Side-chain requirements of a minibinder against a clostridial SGNH esterase domain

The starting design was a 74-residue minibinder directed against an SGNH hydrolase-type esterase domain-containing protein from Clostridia. All structures, and all verdicts on whether a change strengthened, weakened or preserved binding, were computed rather than measured.

Target sequence: MNDIGFAIRMNQGADAKKFKFIYELMINEALEKNKDLKLVLGEPFLFKITNNTPELGRDIVRDWDVWNGQLTERRQIVKELADKYNAVFVPYFEKFQEALKIAPPEHWSVDCIHATNAGHEIMARAWLECVTKAGFIEE

Starting binder: SNYYLKRFKLKNGKTISFITGPLPGSGPDSYVSATIDDDSDKPSAFVYIDEDGKIKLEFEKNVKILFLPLFFFS

This is the structural model for those sequences.
């Protein structure tokens, strides 16, 4: 878990460029396998929840301004890649900001990144709305 | 199951399966797929790092709509 290539380092100077490179590599790998794919990109998100998991190694609540600043960069990168590749962008961060008006963050996620079943329902409904509006599915 | 599964029944009678994961305390962090007229309960796309340290995306050839995995900070 802690050593998966998912470990994009937020406090190292070129991490946003590495994030964009890796994300774009996945897009190009997918399109090389099937150029007619309809791509959907999800806006990254974080929850401001005290993290008890030692493997994450950071107090996201204490350092929120740093984490949220780097998240904001990555939200913008995914939006730009969606435009570049004509993919559907699902605004998960914004959807979760709305959800936070009706329940605290612990309802939507167990920690800063892992959604609960309720959080995944938000994601599923936002996904369906966006792909339907874009005409990726007919109904 | 290690994955969240949501099925949507469309007006034309087709089913869309939205699969994302992992649920807390389960397997790999990043994969999602959705296809039209598919009642699968297993993910059809995932991301991993191979032995050479390269990021790989695998998905089944019948996938028509690919929801790319979310990258989270860890």
């Amino acid at each position: 878990m802690n050593d998966i290539g998912f470990a994009i380092r937020m406090n190292q100077g070129a991490d946003a460029k590495k994030f964009k490179f890796i994300y774009e590599l996945m897009i190009n790998e997918a399109l090389e396998k099937n150029k007619d794919l309809k791509l959907v990109l999800g806006e990254p998100f974080l929850f401001k929840i005290t993290n008890n998991t030692p493997e994450l190694g950071r107090d996201i609540v204490r350092d929120w301004d740093v984490w949220n600043g780097q998240l904001t960069e990555r939200r913008q990168i995914v939006k730009e890649l969606a435009d570049k590749y004509n993919a559907v962008f699902v605004p998960y961060f914004e959807k979760f900001q709305e959800a936070l008006k009706i329940a605290p963050p612990e309802h939507w996620s167990v920690d800063c990144i892992h959604a609960t079943n309720a959080g995944h329902e938000i994601m599923a409904r936002a996904w369906l709305e966006c792909v339907t509006k874009a005409g990726f599915i007919e109904e | 199951s290690n994955y969240y599964l949501k099925r949507f029944k469309l007006k034309n009678g087709k089913t869309i399966s939205f699969i994302t994961g992992p649920l807390p305390g389960s397997g790999p962090d990043s994969y999602v797929s959705a296809t039209i007229d598919d009642d699968s309960d297993k993910p059809s796309a995932f991301v991993y790092i191979d032995e050479d340290g390269k990021i790989k995306l695998e998905f089944e050839k019948n996938v028509k709509i690919l929801f790319l995995p979310l990258f989270f900070f860890s």

The binder's sixth strand paired with the target backbone at Lys38 and Val40 and laid a hydrophobic run, Ile65 to Phe73, against target strands and helices. From its first two strands, Tyr4, Lys6, Phe8, Ile16 and Phe18 covered the target's helical surface between Asn117 and Leu128. Each trial made substitutions in the incumbent, the best binder design up to that point.

1. Changing Phe59 to Leu, Phe67 to Asn and Leu68 to Asn gave a far poorer predicted binder. In the sixth strand, Phe67 had rested against target Val40, Tyr92 and Trp127, and Leu68 against target Tyr23, Ile27 and Leu41. The variant could not be placed reliably. Burying polar amides there was probably costly, although no substitution was isolated.

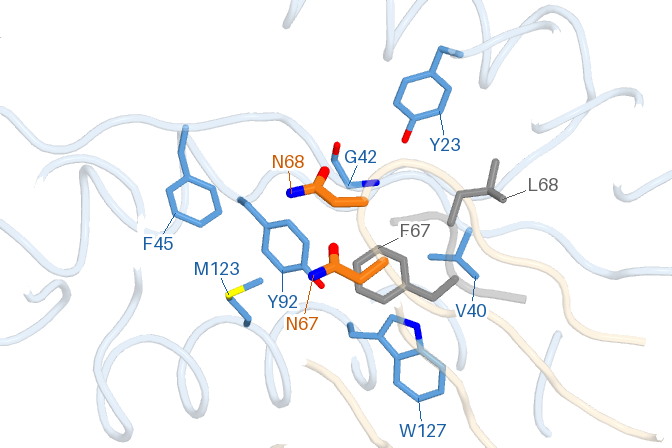
Phe67 to Asn and Leu68 to Asn, overlaid on the earlier pose, with old side chains gray, new ones orange and target residues, including Tyr23, Val40 and Trp127, blue. Throughout, dashed lines are the polar contacts of just the one model drawn; the discussion ignores those that don't recur across predictions.

2. Phe18 to Leu, in the second strand, was predicted to be tolerated, without displacing the incumbent. Leucine gave up target Met123 but still met Ala124 and Trp127, suggesting that an aliphatic group could cover this patch about as well as a ring.

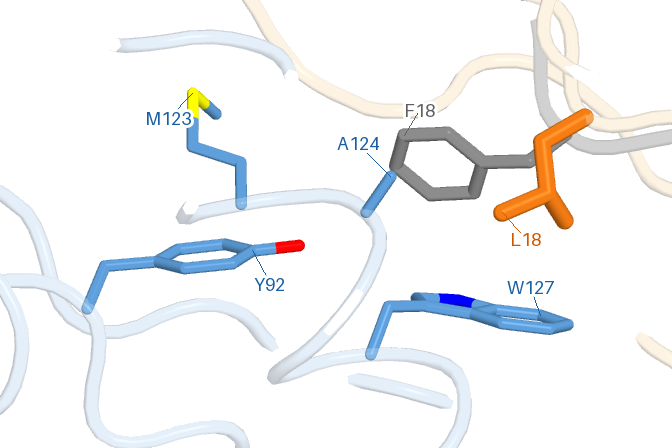
Phe18 to Leu beside target Met123, Ala124 and Trp127.

3. Together, Ile16 to Val, Leu23 to Met and Phe73 to Ile left the modelled interaction about the same and were not retained. Valine preserved contact with target Trp127 and Ile137, while binder loop position 23 stayed peripheral. Isoleucine lost the ring's contacts with target Leu46, Trp67, Leu71 and Arg74 and only grazed Ile113, so those contacts seemed dispensable in this pose.

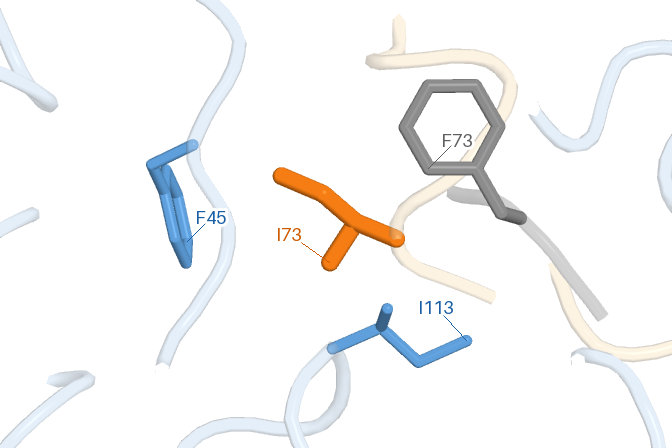
Phe73 to Ile near target Phe45 and Ile113, with the old binder overlaid on the new pose.

4. Lys6 to Met, Phe59 to Val and Phe73 to Lys were jointly expected to hurt binding. Lys6 had formed a salt bridge with target Glu121, and Phe59 had leaned on target Ala30, Lys33 and Leu37. Losing the bridge, shrinking position 59 or bringing a charge toward target Arg74 could each have contributed, but no dependable structure emerged to distinguish them.

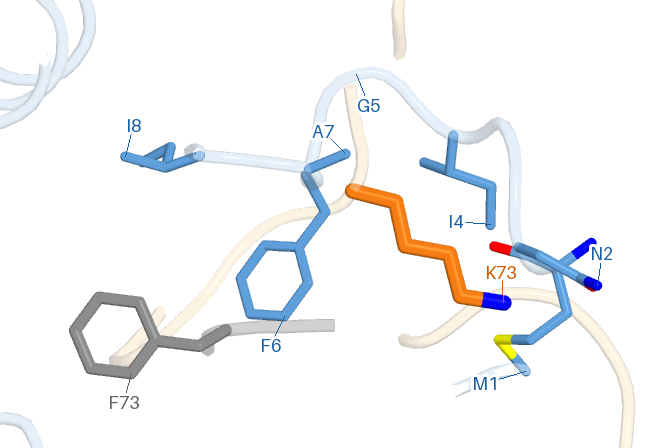
Phe73 to Lys, overlaid on the earlier pose, with target Met1, Asn2 and Ile4 to Ile8.

5. With Pro69 to Leu, the modelled interaction got stronger, and the variant became the incumbent. Proline had touched target Met26, whereas leucine reached target Gly42 and Phe45 in a shifted pose. Binder Leu68 gained backbone hydrogen bonds to target Tyr23 and Gly42, and binder Asp29 a salt bridge to target Arg58. Proline lacks an amide hydrogen and constrains the backbone, so its removal plausibly let the sixth strand pair more fully.

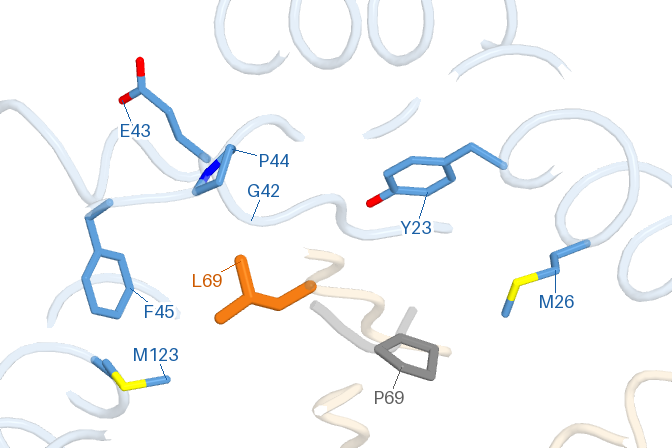
Pro69 to Leu among target Tyr23, Met26, Gly42 and Phe45.

6. The combination of Phe8 to Met, Ile65 to Arg and Phe67 to Val was predicted to be severely damaging. Phe8 had covered target Ala124 and Leu128, Ile65 had met target Phe136, and Phe67 had lain against target Tyr92 and Trp127. No credible pose was found. Adding charge while removing aromatic bulk probably suited these nonpolar surfaces poorly.

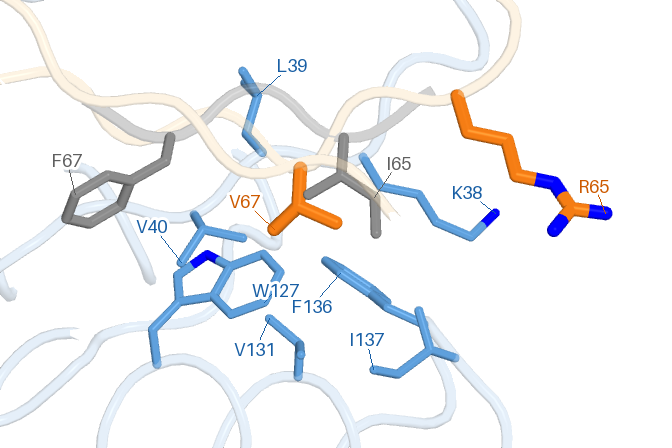
Ile65 to Arg and Phe67 to Val, overlaid on the earlier pose, near target Val40, Trp127 and Phe136.

7. Phe72 to Leu made little difference to predicted binding, and the incumbent stood. Near the end of the sixth strand, the ring had contacted target Leu46, Trp67 and Arg74. Leucine instead met target Ile8, Phe19 and Ile22, with a backbone hydrogen bond to Arg74, apparently exchanging one hydrophobic site for a comparable one.

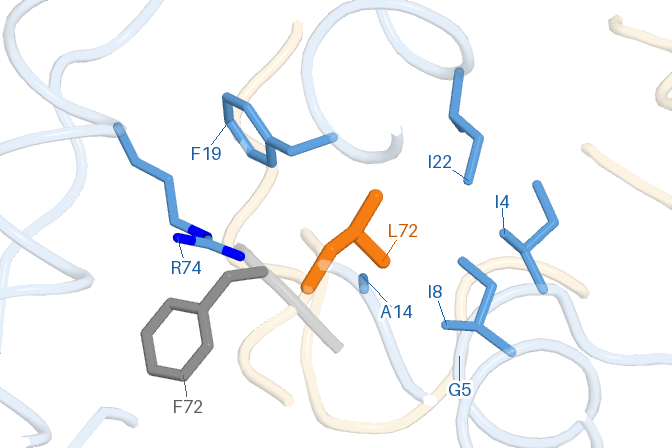
Phe72 to Leu with target Ile8, Phe19, Ile22 and Arg74.

8. Ser30 to Arg was predicted to be neutral and was not carried forward. Neither side chain at this loop position engaged the target consistently, which may explain why the added charge mattered so little.

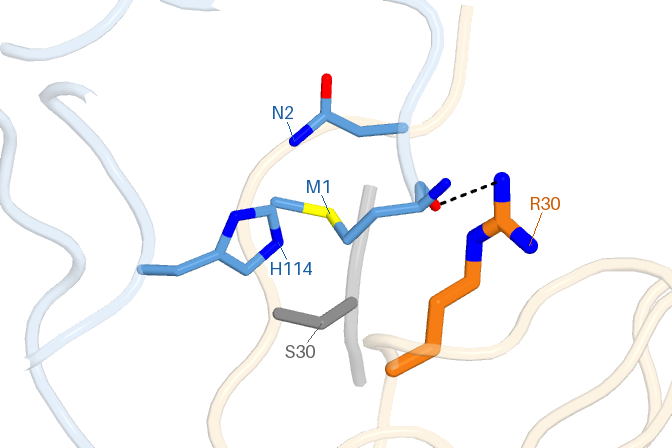
Ser30 to Arg with target Met1, Asn2 and His114.

9. A variant carrying Lys6 to Gly, Leu10 to Ile and Ile65 to Asn was predicted to bind far worse. Leu10 had been marginal to the interface, but Lys6 had paired with target Glu121 and Ile65 had touched target Phe136. Glycine may have loosened the first strand, and asparagine is a poor partner for a nonpolar surface. Without a trustworthy pose, both explanations remained conjectural.

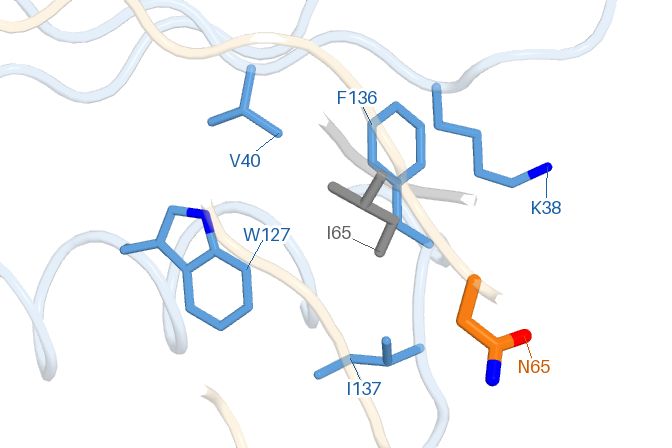
Ile65 to Asn, overlaid on the earlier pose, near target Lys38, Phe136 and Ile137.

10. After Leu10 to Val, Val63 to Gln and Phe71 to Val, the modelled interaction got weaker. Val10 picked up target Ile137, while loop position 63 lost only faint contacts. In the incumbent, Phe71 had reached target Pro44, Phe45 and Ile113, whereas valine met Tyr92 instead. Lost aromatic packing was a plausible cause, though it was not tested separately.

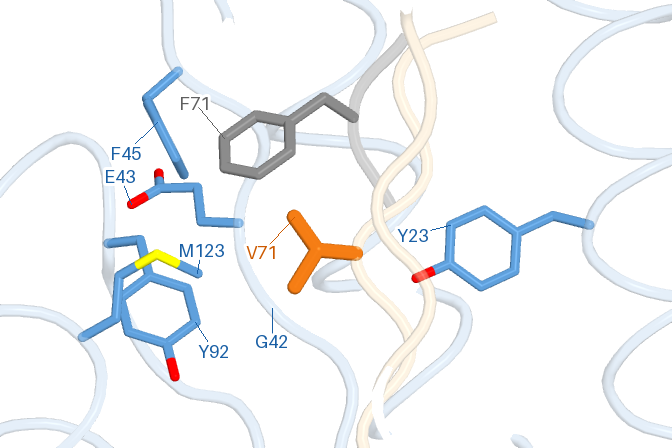
Phe71 to Val near target Phe45 and Tyr92, with the old binder overlaid on the new pose.

11. Lys6 to Met, Val32 to Ala and Ile65 to Val produced a poorer predicted binder. Methionine still touched target Glu121 but could not form the salt bridge, and binder Tyr4 lost its hydrogen bond to that glutamate. Val65 only brushed target Phe136, and position 32 had no stable contact before or after. Either the lost polar pairing or the looser packing could have been responsible.

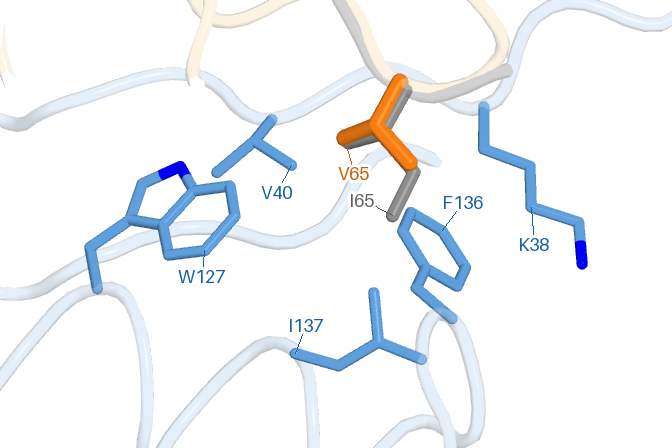
Ile65 to Val beside target Lys38, Val40, Trp127 and Phe136.

12. Lys56 to Leu, in the fifth strand, was expected neither to help nor to hurt, leaving the incumbent in place. A salt bridge with target Glu29 gave way to a glancing contact, implying that this ion pair contributed little overall.

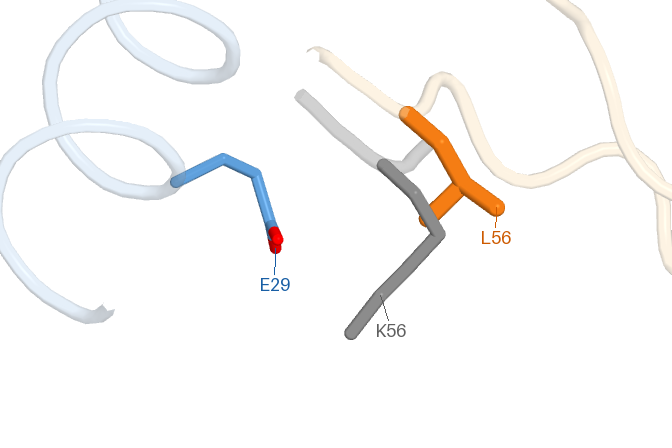
Lys56 to Leu beside target Glu29.

13. Ile49 to Arg, Phe59 to Met and Phe72 to Leu were together predicted to be highly advantageous, and all three entered the incumbent. Ile49, in the fourth strand, had by then no persistent partner, whereas arginine hydrogen-bonded to the backbone of target Gln12. Met59 preserved packing with target Ala30, Lys33 and Leu37 and added a backbone hydrogen bond to Lys33. Position 72 moved from target Leu46 and Trp67 to Asn11 and Phe19. The pose also shifted, bringing binder Phe18 and Tyr31 against target Phe6. Since Phe72 to Leu alone had been neutral, the gain presumably required at least one of its companions.

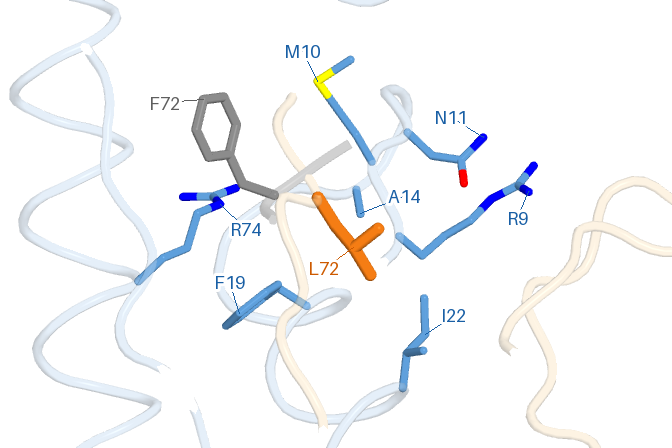
Phe72 to Leu among target Asn11, Phe19, Ile22 and Arg74.

14. Predicted binding was essentially unchanged by Phe46 to Arg, which was not adopted. Both side chains at this fourth-strand position merely skimmed target Ala7. Elsewhere, binder Val32 replaced Tyr31 against target Phe6 and Ile8, perhaps an even exchange.

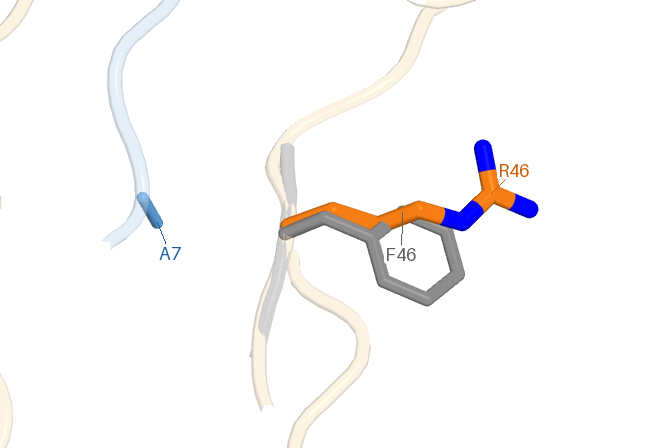
Phe46 to Arg near target Ala7.

15. Thr15 to Ser was predicted to be damaging. Neither residue made lasting contact with the target, so direct interactions did not explain the result. The pose moved, and binder Tyr4 lost packing against target Asn117 and Glu121 while other contacts formed. Threonine's branched side chain may have helped keep the second strand extended.

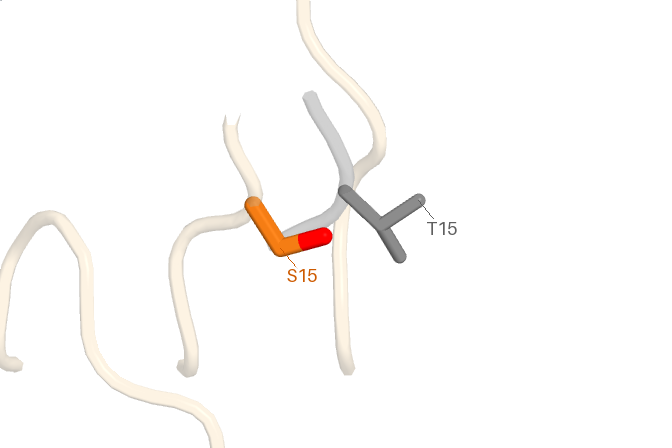
Thr15 to Ser, with no target residue close enough to be shown.

16. Combining Lys11 to Glu, Ser26 to Thr and Leu69 to Phe weakened the modelled interaction. Charge reversal in the binder loop removed a salt bridge to target Glu139, while position 26 lost only a slight contact. In a shifted pose, Phe69 reached target Pro44, Phe45 and Met123 but lacked the backbone hydrogen bonds that leucine had made with target Ala7 and Arg9. The added packing may not have repaid these losses.

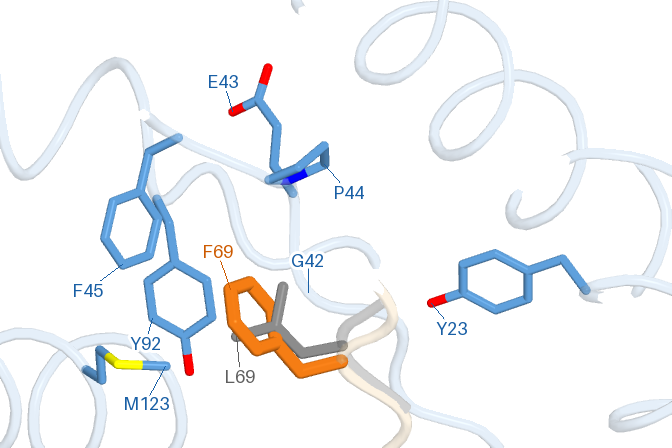
Leu69 to Phe among target Gly42, Pro44, Phe45, Tyr92 and Met123.

17. With Leu69 to Phe, Leu70 to Phe and Leu72 to Ser, the design was predicted to bind worse. Phe69 again lacked backbone pairing with target Ala7 and Arg9. Phe70 extended from target Tyr23 to Phe19 and Met26, whereas Ser72 scarcely reached target Phe19 and lost the hydrogen bond to Arg74. The recurrence suggested that a ring at position 69 disturbed strand pairing, although it was never tested alone.

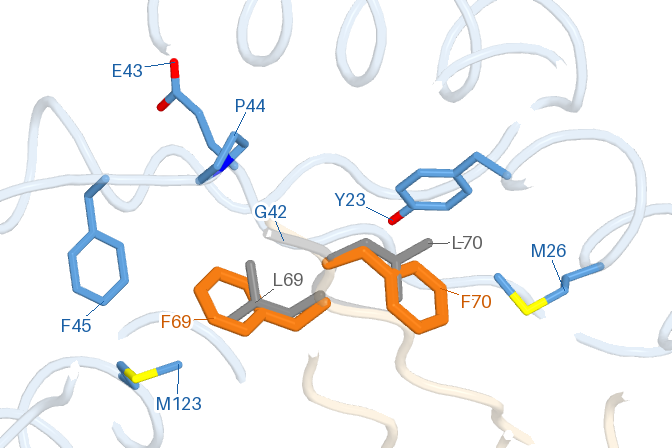
Leu69 to Phe and Leu70 to Phe with target Tyr23, Met26, Pro44 and Phe45.

18. Thr35 to His, Leu66 to His and Leu72 to Phe were expected to hurt binding greatly. Position 35, in the third strand, lost target Asn2. His66 kept its backbone pairing but placed a polar ring against target Leu37 and Leu39, and Phe72 traded target Asn11, Phe19 and Arg74 for Ile22 as the pose changed. Burying histidine may have been unfavorable, but the three effects could not be separated.

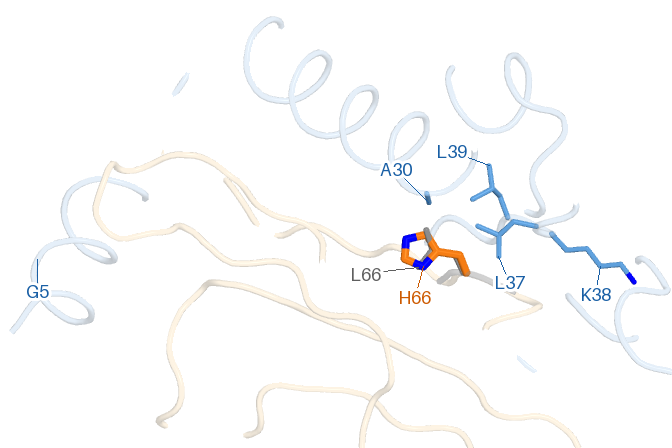
Leu66 to His among target Gly5, Ala30, Leu37 and Leu39.

The best design overall was that of trial 13, a far better predicted binder than the start, with a confidently modelled interface. It carried Ile49 to Arg, Phe59 to Met, Pro69 to Leu and Phe72 to Leu.

Final binder: SNYYLKRFKLKNGKTISFITGPLPGSGPDSYVSATIDDDSDKPSAFVYRDEDGKIKLEMEKNVKILFLLLFLFS

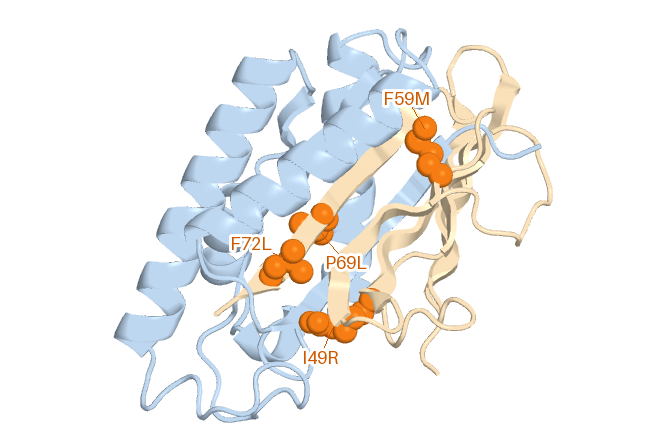
The final complex, with the target pale blue, the binder pale orange and side chains that differ from the start as orange spheres.

Against this target, the predictions favor a hydrophobic sixth strand that pairs with two target segments, Asp3 to Ala14 and Lys38 to Gly42. Leucine suits binder position 69, where replacing proline was the only substitution predicted to help by itself. Combined substitutions support, less directly, keeping aliphatic Ile65, Leu66 and Leu68 and aromatic Phe67 and Phe71. Arg49, Met59 and Leu72 are favored as a set, offering a long hydrogen-bond donor and two flexible nonpolar side chains.

Elsewhere, the models favor binder Tyr4 and Lys6 beside target Glu121, binder Lys11 opposite target Glu139, and hydrophobic residues at binder positions 8, 16 and 18 over the target helix. Binder Thr15 is worth preserving despite its lack of contact, whereas positions 18, 30, 46 and 56 each tolerated the replacement tried. The predictions argue against polar or charged residues at binder positions 65 to 68, smaller side chains at 65, 67 and 71, and proline or, more tentatively, phenylalanine at 69.